A surface of small side chains and exposed backbone, bordered by acidic residues, offers a binder little to bury and many polar groups to satisfy. This site on an XRE family transcriptional regulator posed that problem for a nanobody (VHH), combining an alanine-rich helix with neighbouring loops and strands.

Target sequence: MKKIPLSKYLEEHGTQAALAAALGVNQSAISQMVRAGRSIEITLYDDGSIEANEIRPIPARPKRTAA

Starting nanobody: EVQLLESGGGLVQPGGSLRLSCAASGFTLSSIAMSWVRQAPGKGPEWVSGISSGGGNTYYADSVKGRFTISRDNSKNTLYLQMNSLRAEDTAVYYCARGVDLRRPLSGDYRGQGTLVTVSS

Folding the sequences together gives this model.
């Protein structure tokens, strides 16, 4: 399997319509992910199946310096 | 062993129609999204149409919407592409494919040898 960002998928591997077909969603959902700049990771499996997951970093809390 | 066999291509005049078939073996068509991909001479592959796993939704590239229809017959494990109002720019080798990754062959053949469609007056 291979994991790539949504932007790389759309640049090199397929289209918004193709991805919508693979995920079984409306193409408008893909458009919204792109417009919102969401951090979406695409997993390409060897059998041709595709998964999409949103990657959300856990933000580090700054220490209080007054500390 | 996964195999895909495309057929139904040929020479057709502009405005004409063809129906492409893709016979699948080694897997169940309805278990995965399926696509038609075409490659014109001297160009990279272009995704044309797809159908979701389970079969409820169909999808098309803008260049073919309203002219092409993807379908499948699960009892025959066969995918189809009905192509109407054909234009010269539709000339290409057409492949059926498992999934939607245009750049990577899958383990085993995920697309067959292709079927040539030539639209010429």
């Amino acid at each position: 399997m291979k994991k790539i960002p949504l932007s790389k998928y759309l640049e090199e591997h397929g289209t918004q319509a193709a991805l919508a077909a693979a995920l079984g969603v409306n193409q408008s959902a893909i458009s919204q992910m792109v417009r919102a700049g969401r951090s979406i990771e695409i997993t390409l499996y060897d059998d041709g199946s595709i998964e999409a997951n949103e990657i959300r970093p856990i933000p580090a809390r700054p220490k209080r310096t007054a500390a | 062993e996964v195999q895909l066999l495309e057929s139904g291509g040929g020479l057709v005049q502009p405005g004409g129609s063809l129906r492409l078939s893709c016979a699948a073996s080694g897997f169940t068509l309805s278990s995965i999204a399926m696509s038609w991909v075409r490659q014109a001479p001297g160009k990279g592959p272009e995704w044309v149409s797809g159908i979701s796993s389970g079969g409820g939704n169909t999808y098309y590239a803008d260049s073919v919407k309203g002219r092409f229809t993807i379908s499948r017959d699960n009892s025959k494990n066969t995918l189809y592409l009905q192509m109407n109002s054909l234009r010269a720019e539709d000339t290409a080798v057409y492949y059926c494919a498992r999934g939607v990754d245009l750049r990577r062959p899958l383990s085993g053949d995920y697309r067959g040898q292709g079927t040539l469609v030539t639209v010429s007056s």

All structures and all effects on binding described here were computed rather than measured. Numbering is sequential along each chain and follows no antibody scheme. Target residues are labelled as such; all others belong to the nanobody.

## Variant 1: I32H/G99N

I32H/G99N altered CDR1 and CDR3 of the starting design, which had no reliable pose from which to read contacts. The pair was predicted to weaken binding. The variant could not be placed reliably either, leaving the cause unknown.

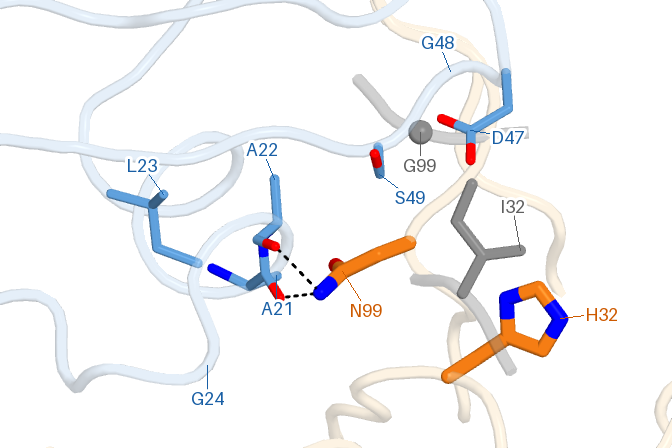
I32H/G99N near target A21, A22, D47 and G48, with old side chains gray, new ones orange and target residues blue. In every panel, a dashed line is a polar contact in that particular model; the discussion ignores those that don't recur across predictions.

## Variant 2: S52Q/R103H

S52Q/R103H lengthened a polar CDR2 residue and replaced a CDR3 arginine in the starting design. This variant was expected to be a weaker binder. Its position on the target remained uncertain, so no contacts explained the result.

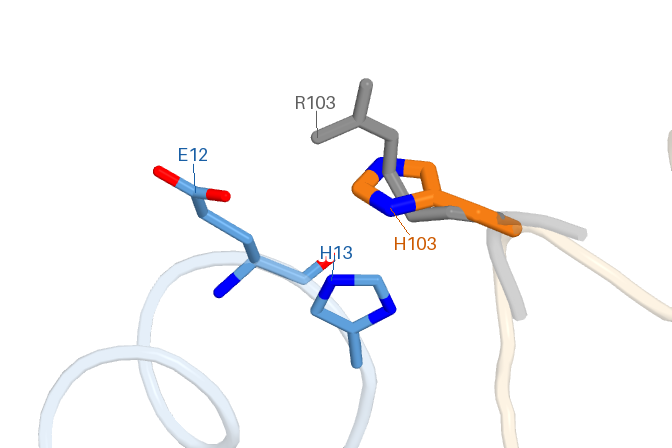
R103H beside target E12 and H13.

## Variant 3: S52T/D101N

S52T/D101N added a methyl group in CDR2 and removed a negative charge in CDR3. The mutations were predicted to impair binding, again without a dependable pose. The starting design remained the running best.

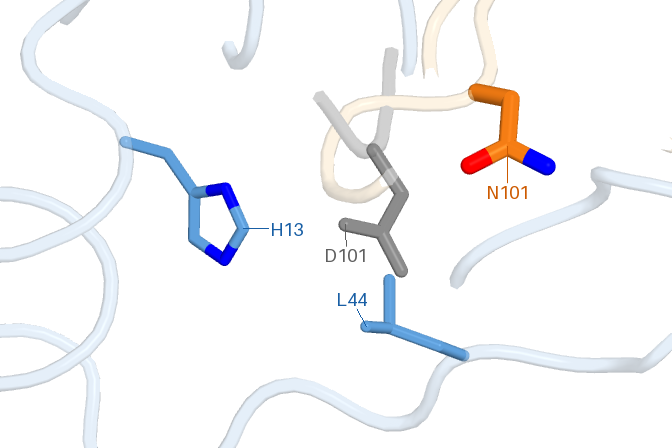
D101N with target H13 and L44.

## Variant 4: A33T/R103K

A33T/R103K replaced a CDR1 alanine and a CDR3 arginine, neither with assignable contacts. The pair was predicted to strengthen binding greatly, and the variant became the running best.

A defined pose emerged. T33 lay against target A21 and A22 and hydrogen-bonded to the backbone of target A21. K103 contacted target E12 and H13, forming a salt bridge with the glutamate despite the like charge of target K2 nearby. Threonine plausibly suited the alanine-rich helix by offering both a methyl and a hydroxyl group, although neither mutation was tested alone.

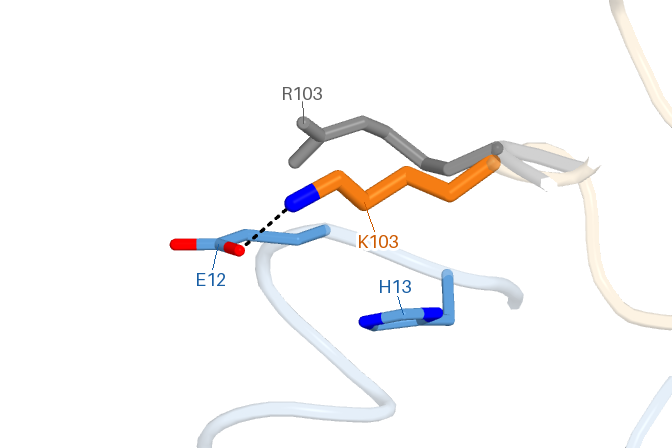
R103K beside target E12 and H13.

## Variant 5: I32Y/V100A

I32Y/V100A changed two hydrophobic residues. I32 had touched target D47, G48 and S49, while V100 had touched target Y9, A18, A22 and I50 and made a backbone hydrogen bond to that tyrosine. The modelled interface improved, and both mutations were carried forward.

Y32 contacted only target D47, and A100 kept the backbone bond and the contact with target A18. Elsewhere, R104 reached target G48 and Y59 left target V25. The reduced packing did not explain the gain, though a smaller residue 100 may have let CDR3 settle more easily.

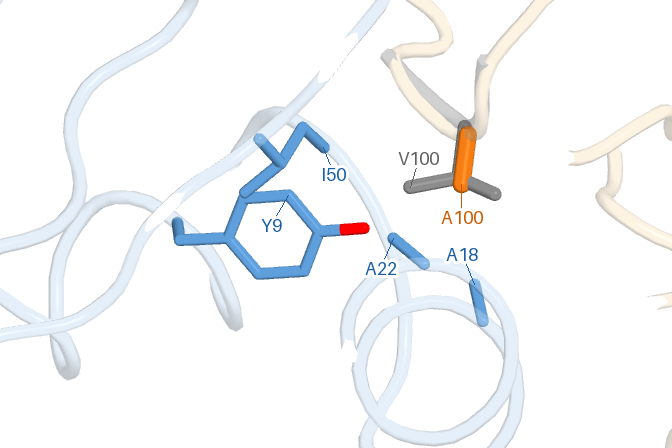
V100A among target Y9, A18, A22 and I50.

## Variant 6: T33F/A100V

T33F/A100V enlarged T33, which had contacted target A21 and A22, and A100, which had contacted target Y9 and A18. The variant was expected to be a much weaker binder and had no reliable pose. Valine had been accommodated earlier, so losing the threonine hydrogen bond may have contributed.

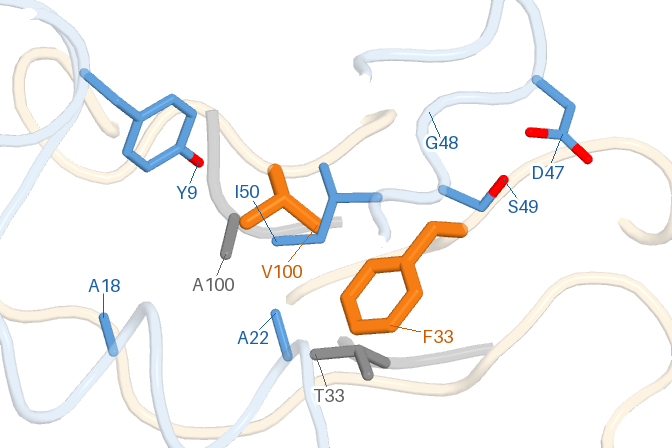
T33F/A100V with target Y9, A18, A22 and D47 through I50.

## Variant 7: A100V/D109K

A100V/D109K restored valine beside target A18 and reversed the charge of D109, which had no consistent target contact. Predicted binding weakened sharply, and the pose became uncertain. An indirect effect of K109 on the shape of CDR3 was possible but could not be separated from the valine.

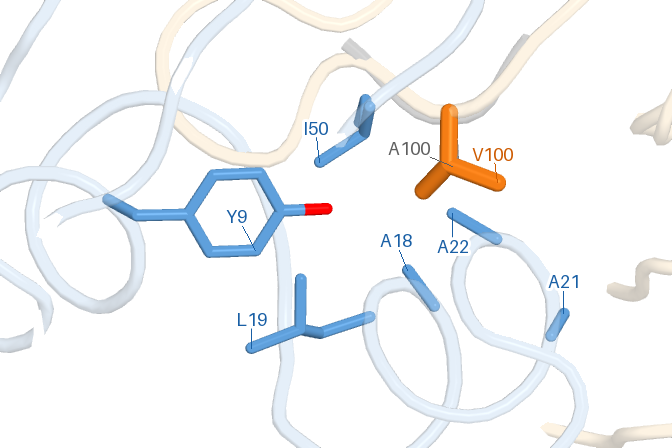
A100V superimposed on the earlier design's pose, near target Y9, A18, A22 and I50.

## Variant 8: Y32D/Y110F

Y32D/Y110F replaced Y32, which had rested against target D47, and Y110, then without a steady partner. The modelled interface deteriorated severely, leaving no dependable pose. Placing an aspartate near target D47 may have exchanged aromatic packing for charge repulsion.

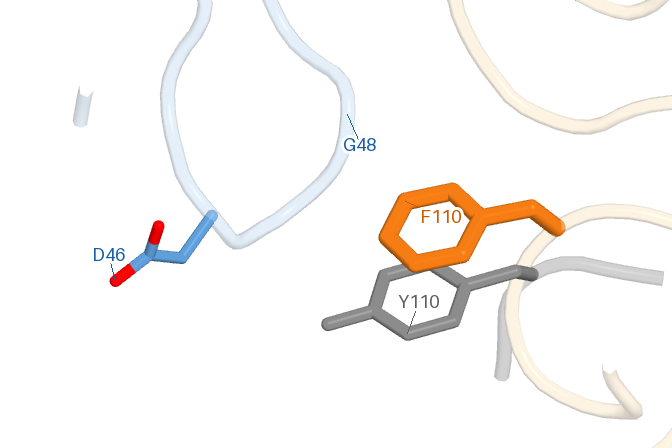
Y110F near target D46 and G48.

## Variant 9: L102N/K103L

L102N/K103L altered adjacent CDR3 residues. L102 had held target H13 through packing and a hydrogen bond between backbones, and K103 had paired with target E12. The mutations were predicted to impair binding greatly. No reliable pose remained, but leucine's inability to form the salt bridge was a plausible contributor.

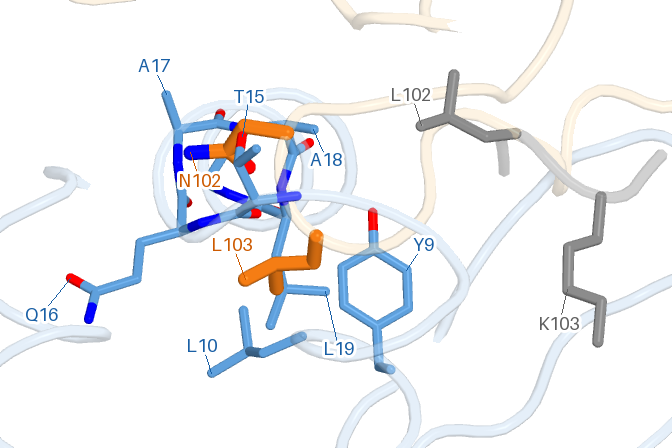
L102N/K103L overlaid on the earlier design's pose, with target Y9, L10 and T15 through A20.

## Variant 10: G55S/P105L

G55S/P105L replaced a CDR2 glycine and a CDR3 proline, neither in steady contact with the target. The variant was expected to be a stronger binder and became the running best.

The new residues made no consistent contacts either. However, R104 shifted from target G48 to target D46 and gained a hydrogen bond to the backbone of target Y45. R98 lost its packing against target D47, and K103 again lay near target K2. Because glycine and proline strongly influence backbone geometry, the benefit may have come from loop shape.

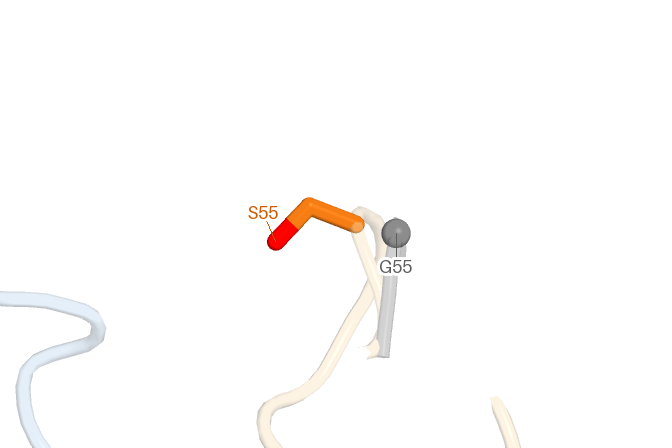
G55S, with no target residue close enough to be drawn.

## Variant 11: R98N/D101S

R98N/D101S neutralized R98, which had hydrogen-bonded to the backbone of target D47, and D101, which had bonded to target H13. The pair was predicted to weaken binding substantially, and the nanobody could no longer be placed reliably. The shorter side chains may have failed to reach those partners.

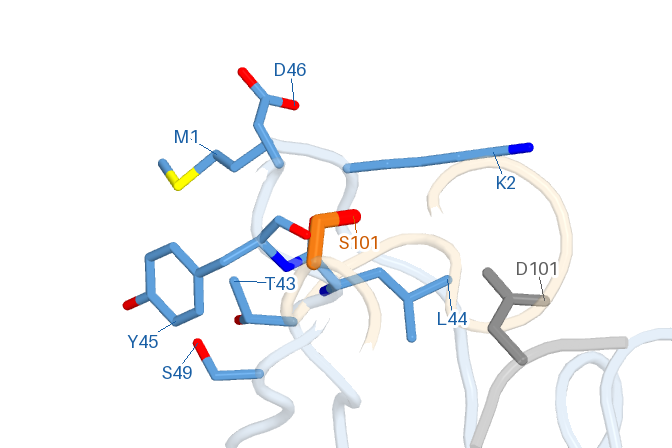
D101S superimposed on the earlier design's pose, near target K2, L44, Y45 and D46.

## Variant 12: Y32S/T33D

Y32S/T33D changed the CDR1 residues that had contacted target D47 and target A21 and A22, respectively. A much weaker binder was expected, with no well-defined pose. Serine lacked the aromatic surface, and aspartate was probably costly to bury against alanines.

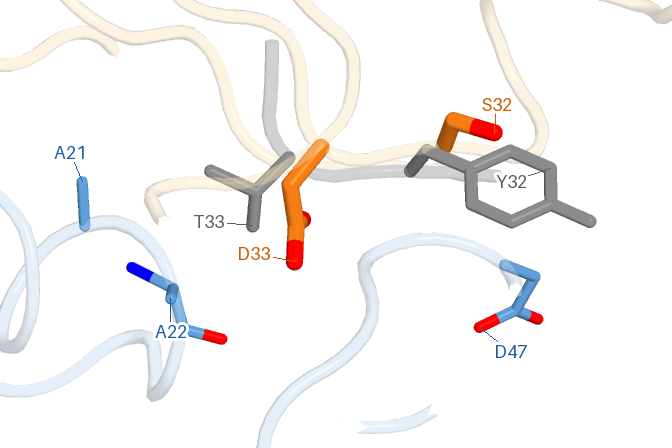
Y32S/T33D with target A21, A22 and D47.

## Variant 13: Y32K/Y59F

Y32K/Y59F replaced Y32, beside target D47, and Y59, which had covered target A20, A21 and V25 and hydrogen-bonded to that valine's backbone. The modelled interface deteriorated greatly.

K32 formed a salt bridge with target D47, and S52 gained a hydrogen bond to the backbone of target A21. F59 kept the alanine contacts but lost target V25. The new interactions apparently could not compensate for removing the ring at 32, the hydroxyl at 59, or both.

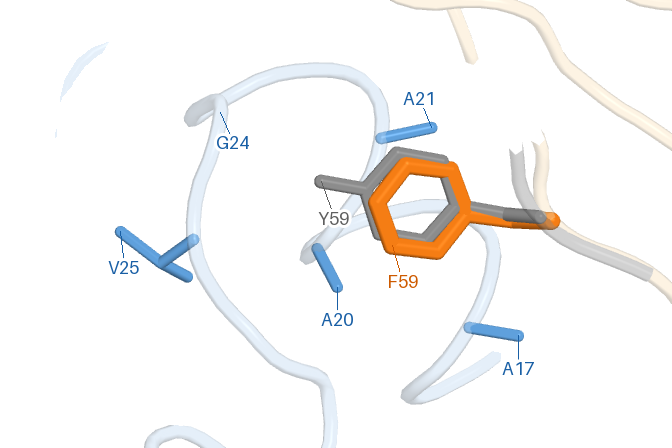
Y59F near target A20, A21, G24 and V25.

## Variant 14: R98I/G99I

R98I/G99I put isoleucines where R98 had bonded to the backbone of target D47 and G99 had grazed target G48. The mutations were predicted to impair binding severely.

I98 made only marginal contact, and R104 lost its packing and hydrogen bond with target D46. I99 and Y110 packed against target G48, and Y110 also contacted and hydrogen-bonded to target D46. These gains seemed a poor substitute for the arginine hydrogen bonds.

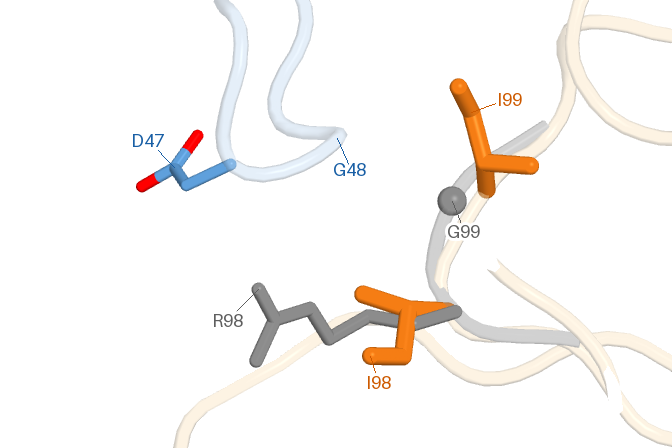
R98I/G99I beside target D47 and G48.

## Variant 15: T33F/K103I

T33F/K103I put nonpolar residues in place of T33, bonded to the backbone of target A21, and K103, paired with target E12. Predicted binding weakened greatly.

F33 still touched target A21 and A22 but made no hydrogen bond, and I103 touched only target H13. Y59 lost its bond to target V25 and its contact with target A20. Added packing by W47, R98 and D101 apparently did not offset the missing polar interactions.

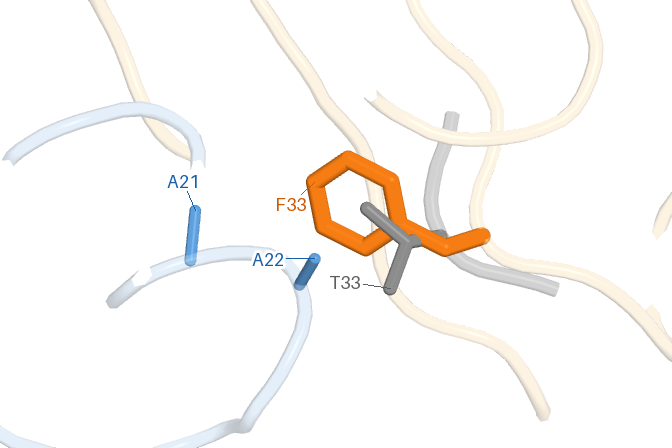
T33F beside target A21 and A22.

## Variant 16: Y59W/K103D

Y59W/K103D enlarged the ring lying on target A20, A21 and V25 and reversed the charge facing target E12. The variant was expected to be a far weaker binder and lacked a reliable pose. Repulsion from the glutamate and loss of the tyrosine hydroxyl were both plausible causes.

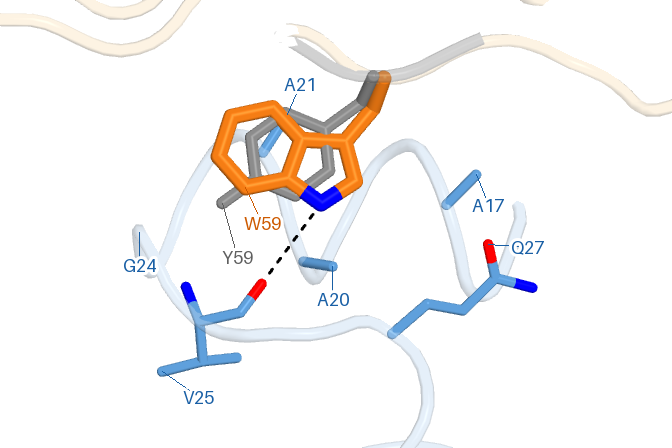
Y59W near target A20, A21, V25 and Q27.

## Variant 17: A100V/K103I

A100V/K103I changed the alanine beside target A18 and the lysine paired with target E12. The modelled interface deteriorated.

V100 touched target A18 and A22 but lacked the backbone bond to target Y9. I103 lay against target E12 and H13 without a salt bridge. The decline was smaller than in variant 15, which shared K103I, suggesting that A100V was better tolerated than T33F.

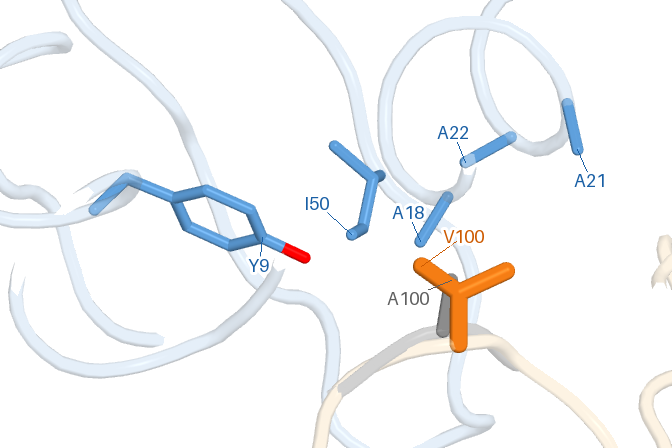
A100V among target Y9, A18, A22 and I50.

## Variant 18: A100W/D101W

A100W/D101W introduced tryptophans where A100 had met target Y9 and A18 and D101 had bonded to target H13. The pair was predicted to weaken binding drastically. No dependable pose remained, perhaps because the large rings kept the CDR3 backbone from approaching the target.

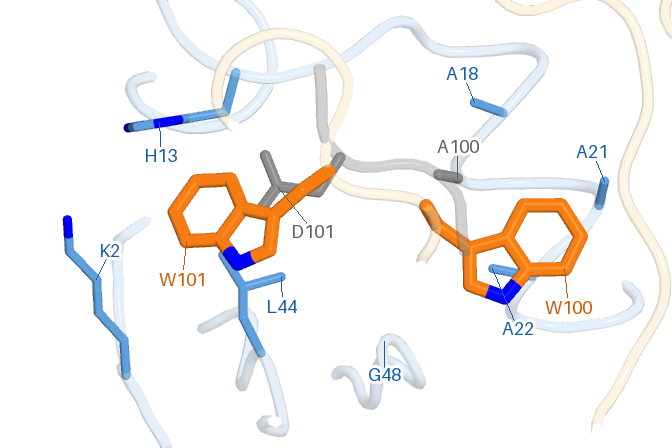
A100W/D101W with target H13, A18, A22 and L44.

## Variant 19: G50A/R104S

G50A/R104S changed G50, which had brushed target A21, and R104, which had hydrogen-bonded to the backbone of target Y45 and D46. The mutations were predicted to impair binding greatly.

A50 remained marginal and S104 had no steady contact, although R98 regained packing against target D47. Loss of the arginine's reach was the likelier cause, but it was not isolated.

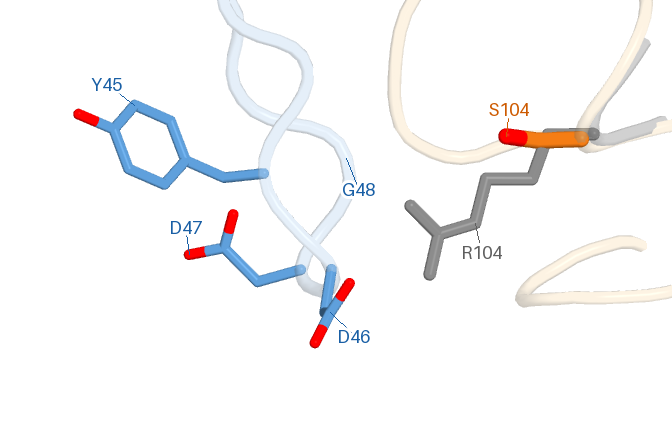
R104S near target Y45 through G48.

## The resulting design

Variant 10 was the best overall, carrying I32Y/A33T/G55S/V100A/R103K/P105L. It had a confidently modelled interface and was expected to be a much stronger binder than the starting design.

Final sequence: EVQLLESGGGLVQPGGSLRLSCAASGFTLSSYTMSWVRQAPGKGPEWVSGISSGSGNTYYADSVKGRFTISRDNSKNTLYLQMNSLRAEDTAVYYCARGADLKRLLSGDYRGQGTLVTVSS

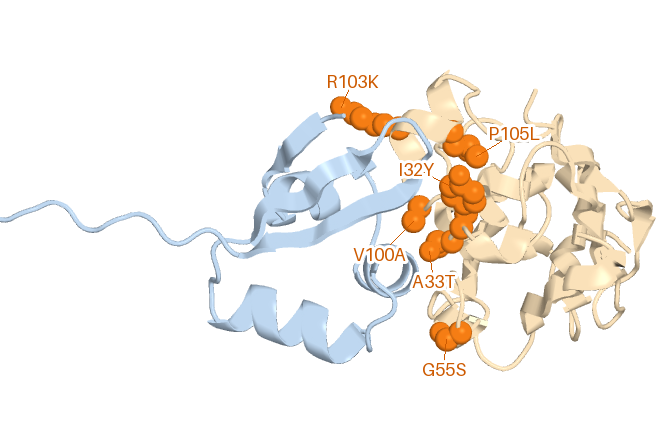
The final complex, with the target pale blue, the nanobody pale orange and side chains that differ from the start as orange spheres.

## What the predictions favored

Because mutations came in pairs, preferences at single positions remained inferences. Along the target's alanine-rich helix, the predictions favored side chains that both packed and hydrogen-bonded to backbone: threonine at 33 and tyrosine at 59. Framework W47 covered target A17 and A18, and a small residue was preferred at 100, whose backbone bonded to target Y9.

Around this patch, the favored design held target H13 with D101 and the L102 backbone, and paired lysine at 103 with target E12. At the target's acidic loop, it used arginines at 98 and 104 to reach the backbone and tyrosines at 32 and 110 to pack against target D47.

The predictions disfavored variants with acidic residues at 32, 33 or 103, added bulk at 100, or shorter replacements for the arginines. Above all, they argued against trading hydrogen bonds and the salt bridge to target E12 for hydrophobic bulk.